# Fitting a nanobody to an ester cyclase

This site posed a chemical problem: how to grip a surface of helices and loops built largely from methionine, proline and other nonpolar residues, with few polar side chains to pair with. The target was an ester cyclase from the Terrabacteria group, or possibly one domain of it, and the binder was a nanobody. All structures and binding effects were model predictions, and experiments might show otherwise.

Target sequence: MDAHRNKQNLQRLYDEVMNDHRVDAADELITPDRPDHDPNLPPEFTEGREGFKRLFEMFIEAFPDLSFRNEHMVAEGDLVAAHSLMRGTHRGAFMGIPPTGRSFSVYASDVCRFTDDGLISEHWGVFDMGSLMGQLGVSPPDRA

Starting nanobody: EVQLVESGGGLVQAGGSLRLSCVASGITLGGWANAWYRQPPGNERDWVATIFREYTSYADSVKGRFTVSRDNAKNTLYLQMNSLEPEDTATYYCWDFRHDIWGQGTLVTVSS

A model of the two together, with the target as the first chain:
Amino acid sequence: MDAHRNKQNLQRLYDEVMNDHRVDAADELITPDRPDHDPNLPPEFTEGREGFKRLFEMFIEAFPDLSFRNEHMVAEGDLVAAHSLMRGTHRGAFMGIPPTGRSFSVYASDVCRFTDDGLISEHWGVFDMGSLMGQLGVSPPDRA
Amino acid sequence: EVQLVESGGGLVQAGGSLRLSCVASGITLGGWANAWYRQPPGNERDWVATIFREYTSYADSVKGRFTVSRDNAKNTLYLQMNSLEPEDTATYYCWDFRHDIWGQGTLVTVSS
Repeated sequence: MDAHRNKQNLQRLYDEVMNDHRVDAADELITPDRPDHDPNLPPEFTEGREGFKRLFEMFIEAFPDLSFRNEHMVAEGDLVAAHSLMRGTHRGAFMGIPPTGRSFSVYASDVCRFTDDGLISEHWGVFDMGSLMGQLGVSPPDRA
Repeated sequence: EVQLVESGGGLVQAGGSLRLSCVASGITLGGWANAWYRQPPGNERDWVATIFREYTSYADSVKGRFTVSRDNAKNTLYLQMNSLEPEDTATYYCWDFRHDIWGQGTLVTVSS
């Protein structure tokens, strides 16, 4: 396994797809059938490369300035893990909520498995959804 | 086969309350966002409230008066509307984000 190449390929996903919003560049970086194990995502966003593209298109529509800055990236075997700062400004509808103009800055975690050819073949991830929703002004449940 | 059906609308006097229901069939509500919108007579459809997991958000005009909730066992979204005002008169629509589907609406008329 070439951990250095795999880290470079994950950084390329962040740079080209997630930060430059060239969503179709994922065709060169992610296997067609890549499973996604993010517990916060419904099936239409977890099913393969096309699920990933749908997810990012939804986020980019709501947050046209969406960006990720990698704080840490480590590799072991065929896995690469990244800890990132995810930011955006609420300029489009997000899950029906009209744009508020508020900005958010939250942490995200991504763990990716790579093929021998350096393509992302499996993903585990989370982002700090509670903090994101709070920063956009969405209320948590009432205290009991 | 997939549909959302709203009910619970009707005529109510100002200061009154209504509870709207939206029953989903062919899909399971939740996972991601569900929302209520309303269309006042002669006007555009306006966002009212969104529920996403445990999080809720409301239009300023309804904060403190309306409550959105969901019942997993019944596959049903609710809108509790209290302290109704004539300006709340509208057709109320249920929306599911994951499938981008709308209900056909239920009319609420608030008389003074």

Numbering ran sequentially along each chain, with no antibody scheme applied. Target residues are labelled as such below, and all others belong to the binder. Each variant was made from the incumbent, the best design up to that point.

## The edges of the site

Consider Y55->M with R98->N, a pair that improved predicted binding. In CDR2, Y55 had lain against target G130, M133, V138 and P140, of which methionine kept M133 and V138. In CDR3, N98 stayed against target P42 but gave up arginine's salt bridge to target E44. Elsewhere, W32 gained target M129 and W47 gained target G96, while R53 stopped resting against target N40. The nanobody may have settled more favorably, but neither mutation could be credited alone. Both were carried forward.

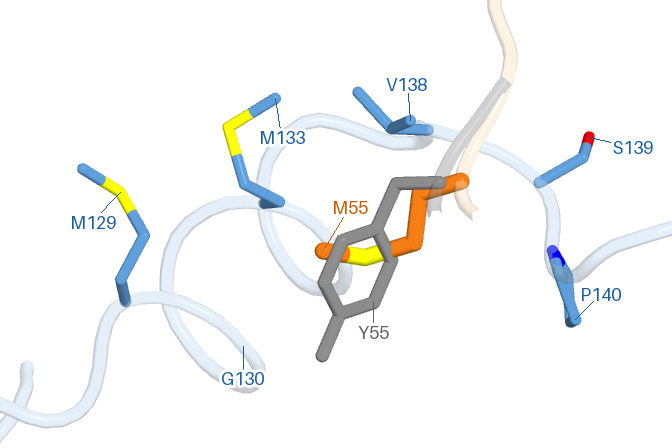
Y55->M beside target G130, M133, V138 and P140, with the old side chain in gray, the new one in orange and target residues in blue. In every panel, a dashed line is a polar contact in that particular model; some don't hold up in repeat predictions, and the text doesn't count them.

For the D100->N variant, the modelled interface bound about as well as before. Neither side chain made lasting contact with the target, which probably explained why removing the charge mattered so little. M55 picked up target G130, but the incumbent stayed.

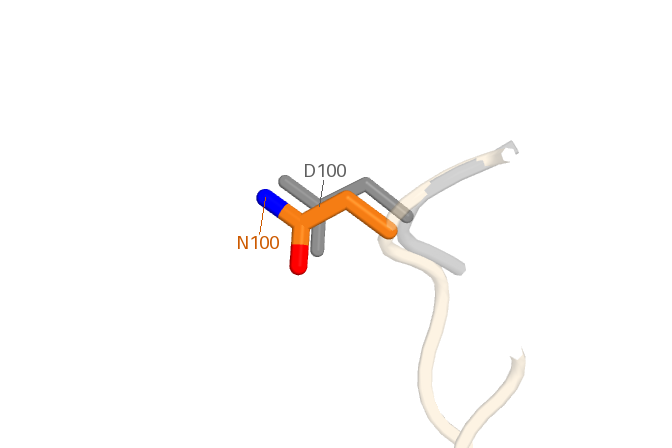
D100->N, with no target residue near enough to be drawn.

## CDR2 and the target's methionines

The next change combined F52->Y, E54->I and N98->R, and the predicted hold on the target was looser. F52 had sat among target M95, M129 and M133, and tyrosine lost the last of these. Position 54 shifted from target P141 to P140, while R98 restored the salt bridge to target E44. A hydroxyl may have been unwelcome among the methionines, although this variant did not isolate it. The recovered charge pair was not enough, and the mutations were dropped.

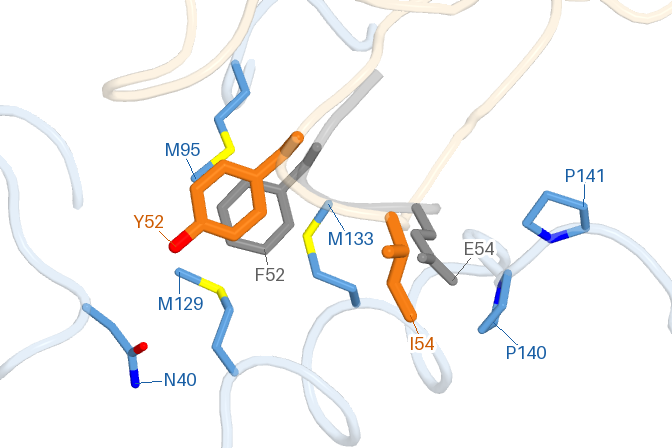
F52->Y and E54->I with target M95, M129, M133, P140 and P141.

Introduced into the incumbent, F52->N greatly loosened predicted binding. The nanobody could no longer be placed reliably, so there were no new contacts to inspect. Methionine side chains pack well against aromatic rings, and a small polar amide presumably could not replace the ring lying among three of them. F52 stayed.

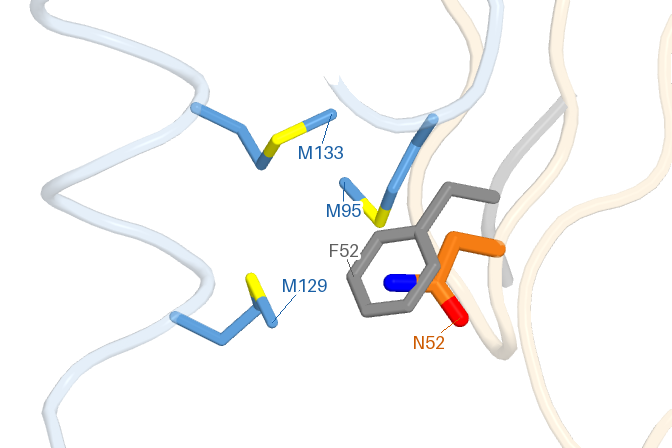
F52->N with target M95, M129 and M133.

## Around target M95 and G96

F97->W sharply weakened computed binding and was discarded. Tryptophan touched the same target residues as phenylalanine, namely F45, M58 and M95, so the contacts did not explain the loss. One possibility was that the larger ring crowded this part of the interface.

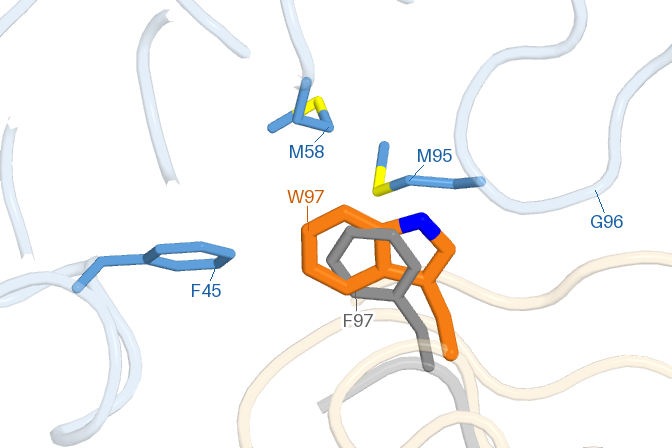
F97->W with target F45, M58, M95 and G96.

Once W95->Y was in the sequence, predicted affinity was higher. Tryptophan had rested on target M95 and G96, whereas tyrosine made no consistent contact. F97 gained target G96 but lost target F45 and M58, and W32 lost its hydrogen bond to the backbone of target N40. These changes offered no clear reason for the improvement. The Y95 variant became the incumbent.

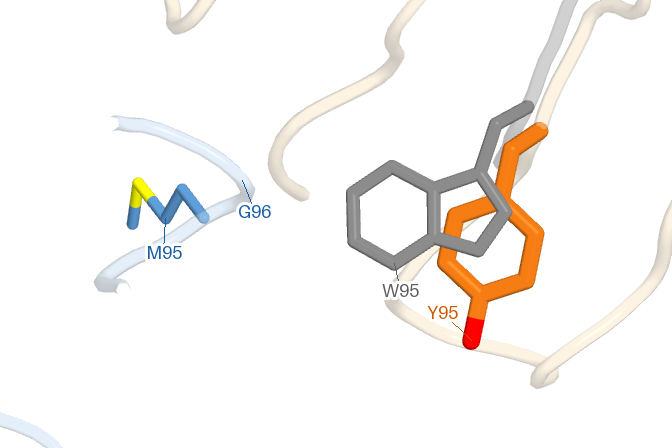
W95->Y with target M95 and G96.

Consider T50->G, which made predicted binding far worse. This CDR2 threonine had both packed against target M95 and hydrogen-bonded to its backbone. With glycine, no dependable arrangement of the complex emerged. Removing the side chain probably cost an anchor on the target loop, and glycine's flexibility may have added to the damage. T50 was retained.

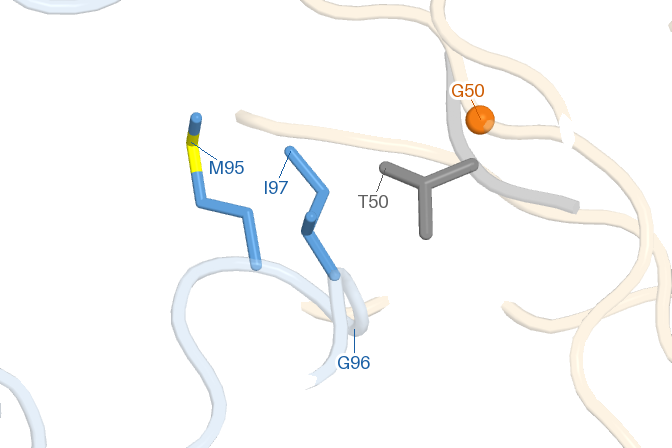
T50->G with target M95, G96 and I97.

## CDR3 and the neighboring loops

For the N98->L variant, the interface was predicted to bind better. Asparagine had by then been touching target P42 and E44, with a hydrogen bond to the latter. Leucine gave up that bond, kept both neighbors and reached target F45, while R53 gained a hydrogen bond to the backbone of target N40. A medium-sized nonpolar side chain seemed to suit the proline and phenylalanine rings, despite the nearby charge. L98 was carried forward.

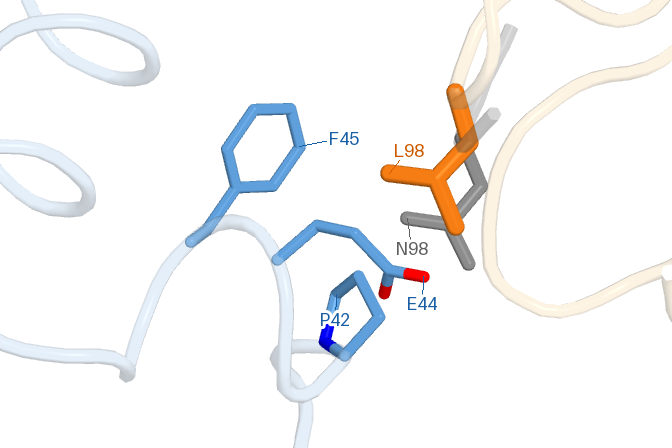
N98->L with target P42, E44 and F45.

The change to R53->Q, Y95->W and F97->N together made the computed hold tighter. Q53 lost the bond to target N40 and had no regular partner. The restored W95 again covered target M95 and G96, which F97 had been contacting, and N97 only grazed target M58 and M95. T50 gained target I97, T56 formed a backbone-to-backbone hydrogen bond with target S139, and M55 lost target P140.

Since replacing W95 had helped earlier, its value may have depended on having a smaller neighbor at 97, but no variant isolated that effect. All three mutations entered the incumbent.

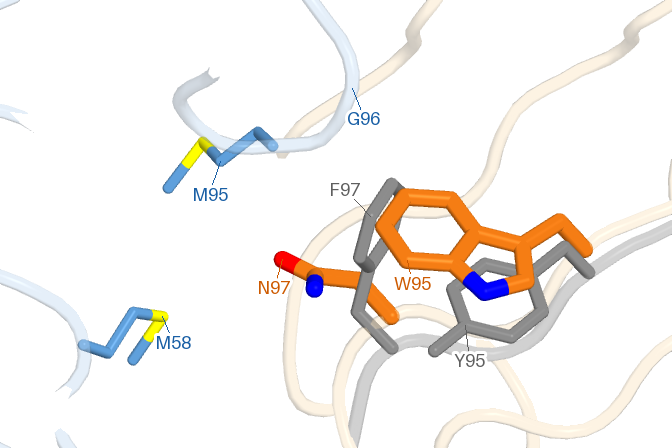
F97->N and Y95->W with target M58, M95 and G96.

Built into this incumbent, A33->R, E54->D and L98->I severely loosened modelled binding. A33 had touched target M95, E54 target P141, and L98 target P42, E44 and F45, but the variant could not be positioned with any certainty. A long, charged arginine in an alanine's space was a plausible cause, though the other mutations could have contributed. None was kept.

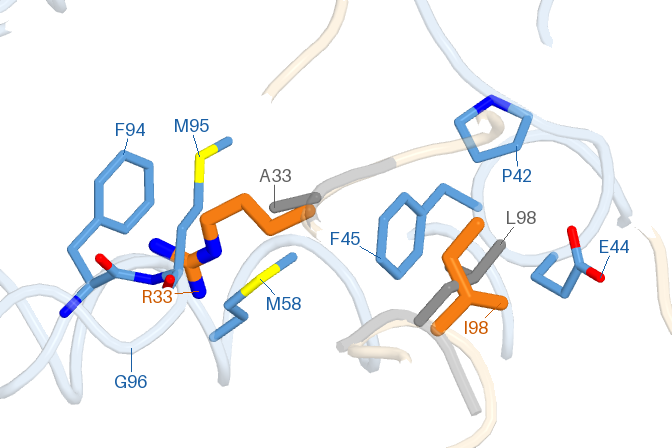
L98->I and A33->R laid onto the earlier design's pose, with target P42, E44, F45, M58 and M95.

## The center of the interface

T50->Q greatly weakened predicted binding and was dropped. Glutamine still hydrogen-bonded to the backbone of target M95 and touched target I97, but it no longer packed against that methionine, which N97 now did. The hydrogen bond alone was evidently insufficient. Threonine's short, branched shape probably allowed it to bond and fit closely at once.

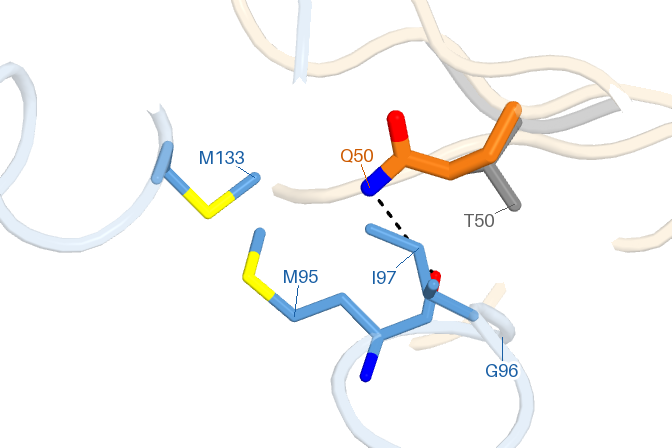
T50->Q with target M95, G96, I97 and M133.

With W32->M in the sequence, expected affinity was far lower. The CDR1 tryptophan had spanned target L41, P42, F45, M58, M95 and M129, whereas methionine reached only target P42, F45 and M58. Although also nonpolar, the slender chain apparently could not bridge separate parts of the target as the broad indole ring had. W32 stayed.

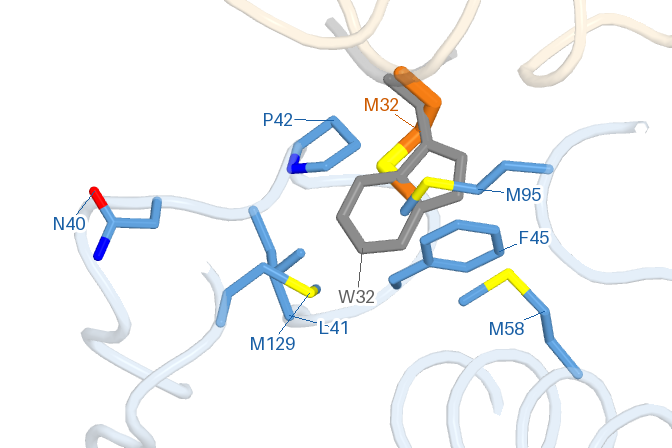
W32->M with target L41, P42, F45, M58, M95 and M129.

Consider T50->D, S57->I and N97->Y, which together made computed binding much worse. D50 kept target I97 but lost both the hydrogen bond and the packing with target M95. I57 touched target I97 and V138 just as serine had, Y97 lay against target M95, and W47 lost target G96. Aspartate was a likely culprit, since a carboxylate is costly to bury and cannot donate a hydrogen bond, but its effect was not isolated. The incumbent stood.

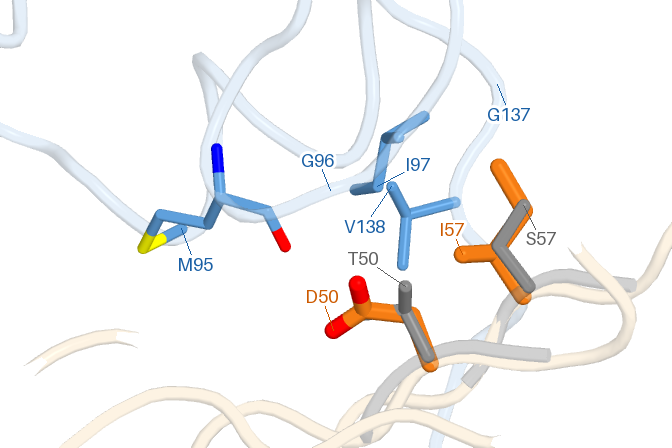
T50->D and S57->I with target M95, G96, I97 and V138.

## Beside target E44

For the L98->Y variant, the modelled interface bound worse. Tyrosine left target P42, kept target E44 and F45, and extended to target R54 and M58. It also hydrogen-bonded to target R54 and to the backbone of target E44. These additions may not have repaid the lost proline contact or the cost of stripping water from polar groups. Leucine stayed.

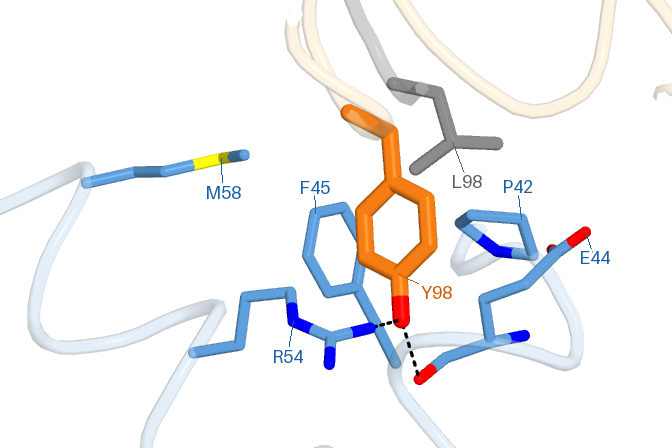
L98->Y with target P42, E44, F45, R54 and M58.

The change was then L98->Q with H99->N, and the predicted hold was looser. Glutamine kept target P42 and E44 but lost target F45. H99 had hydrogen-bonded to target E44, which asparagine merely brushed. Either loss could have mattered, and both mutations were set aside.

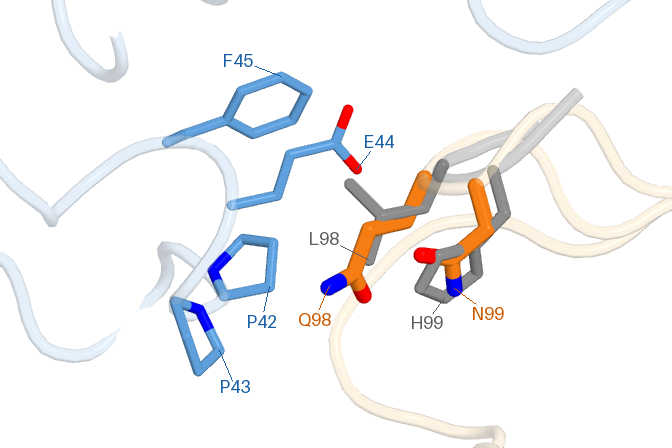
L98->Q and H99->N with target P42, P43, E44 and F45.

## Along target M129 to P140

F52->L weakened predicted binding and was not kept. Leucine still contacted target M95, M129 and M133, so the partners alone did not explain the result. The penalty was milder than asparagine's had been in an earlier incumbent, suggesting that nonpolar character helped here and that a plain aromatic ring fitted better still.

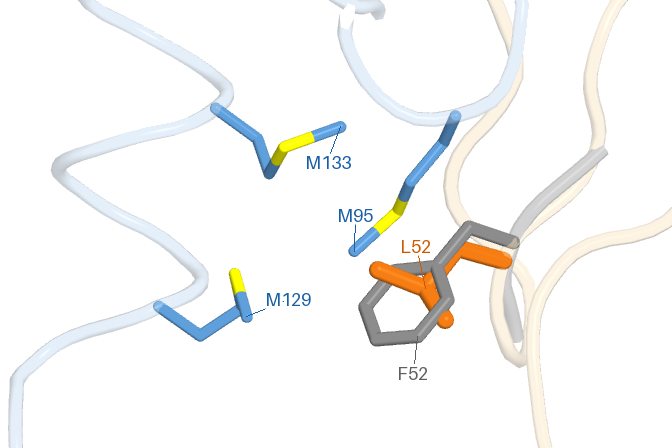
F52->L with target M95, M129 and M133.

Once M55->F was in place, computed affinity was essentially unchanged. Methionine had by then been touching only target M133, and phenylalanine added target V138, S139 and P140. Wider coverage of this loop brought no evident benefit, so M55 remained.

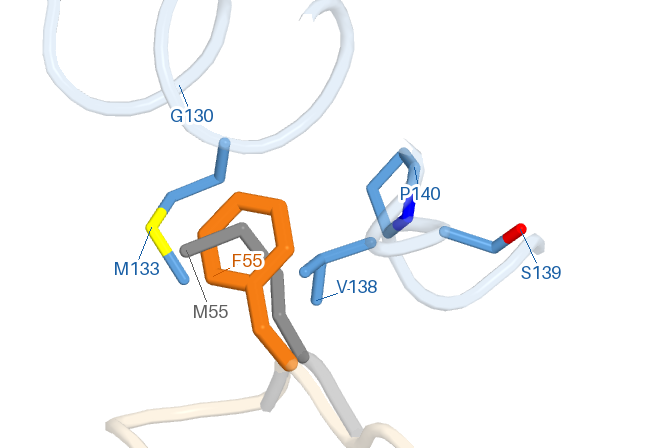
M55->F with target M133, V138, S139 and P140.

Consider G31->R with M55->Y, which left predicted binding about where it was. Glycine had skimmed target P42, and arginine only skimmed target P42 and P43. Tyrosine spread over target G130, M133, V138, S139 and P140, while T56 lost its backbone hydrogen bond to target S139. Gains and losses may have cancelled, and the incumbent was retained.

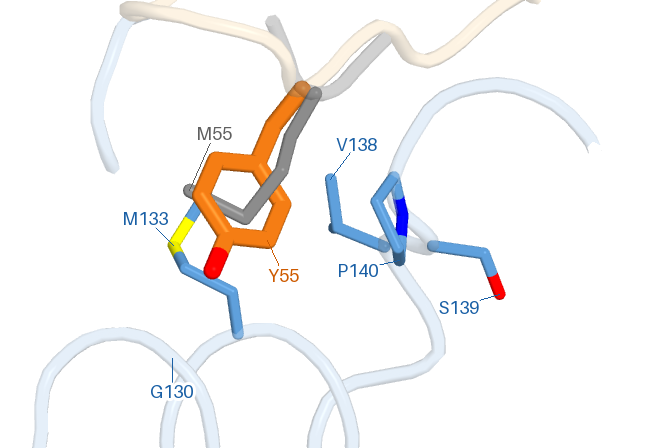
M55->Y with target G130, M133, V138, S139 and P140.

## The whole interface

The best design overall carried R53->Q, Y55->M, F97->N and R98->L, with position 95 back at tryptophan. It was predicted to bind far better than the start, and its interface was modelled with confidence.

Final nanobody: EVQLVESGGGLVQAGGSLRLSCVASGITLGGWANAWYRQPPGNERDWVATIFQEMTSYADSVKGRFTVSRDNAKNTLYLQMNSLEPEDTATYYCWDNLHDIWGQGTLVTVSS

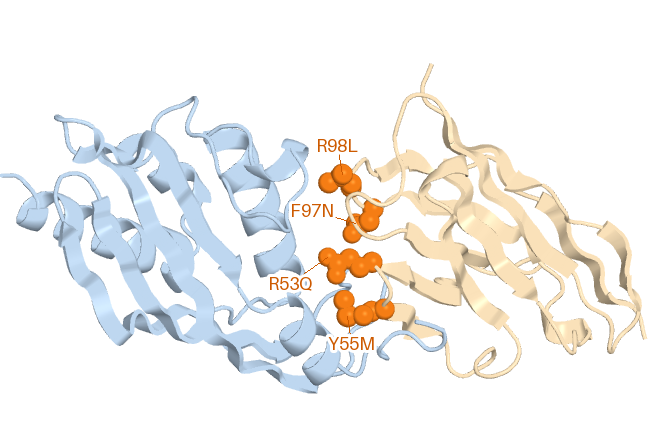
The final complex, with the target in pale blue, the binder in pale orange and side chains that differ from the start as orange spheres.

The predictions favored a binder that fitted closely around target M95. That meant a broad tryptophan at 32, a phenylalanine among the target's methionines at 52, and a compact threonine at 50 bonding to the target backbone. A33, W47 and W95 also lined that target loop, while T56 paired with the backbone of target S139. Near target P42 and F45, leucine was preferred at 98, with H99 supplying a hydrogen bond to target E44.

Position 55 accepted methionine or an aromatic ring, and position 100 did not need its charge. The predictions argued against shrinking 32, replacing the ring at 52, removing or lengthening the side chain at 50, and placing tryptophan at 97 or tyrosine at 98. Charges at 33 and 50 also looked risky, though they appeared only alongside other mutations. Across this site, nonpolar side chains of suitable shape seemed to count for more than added contacts or a salt bridge.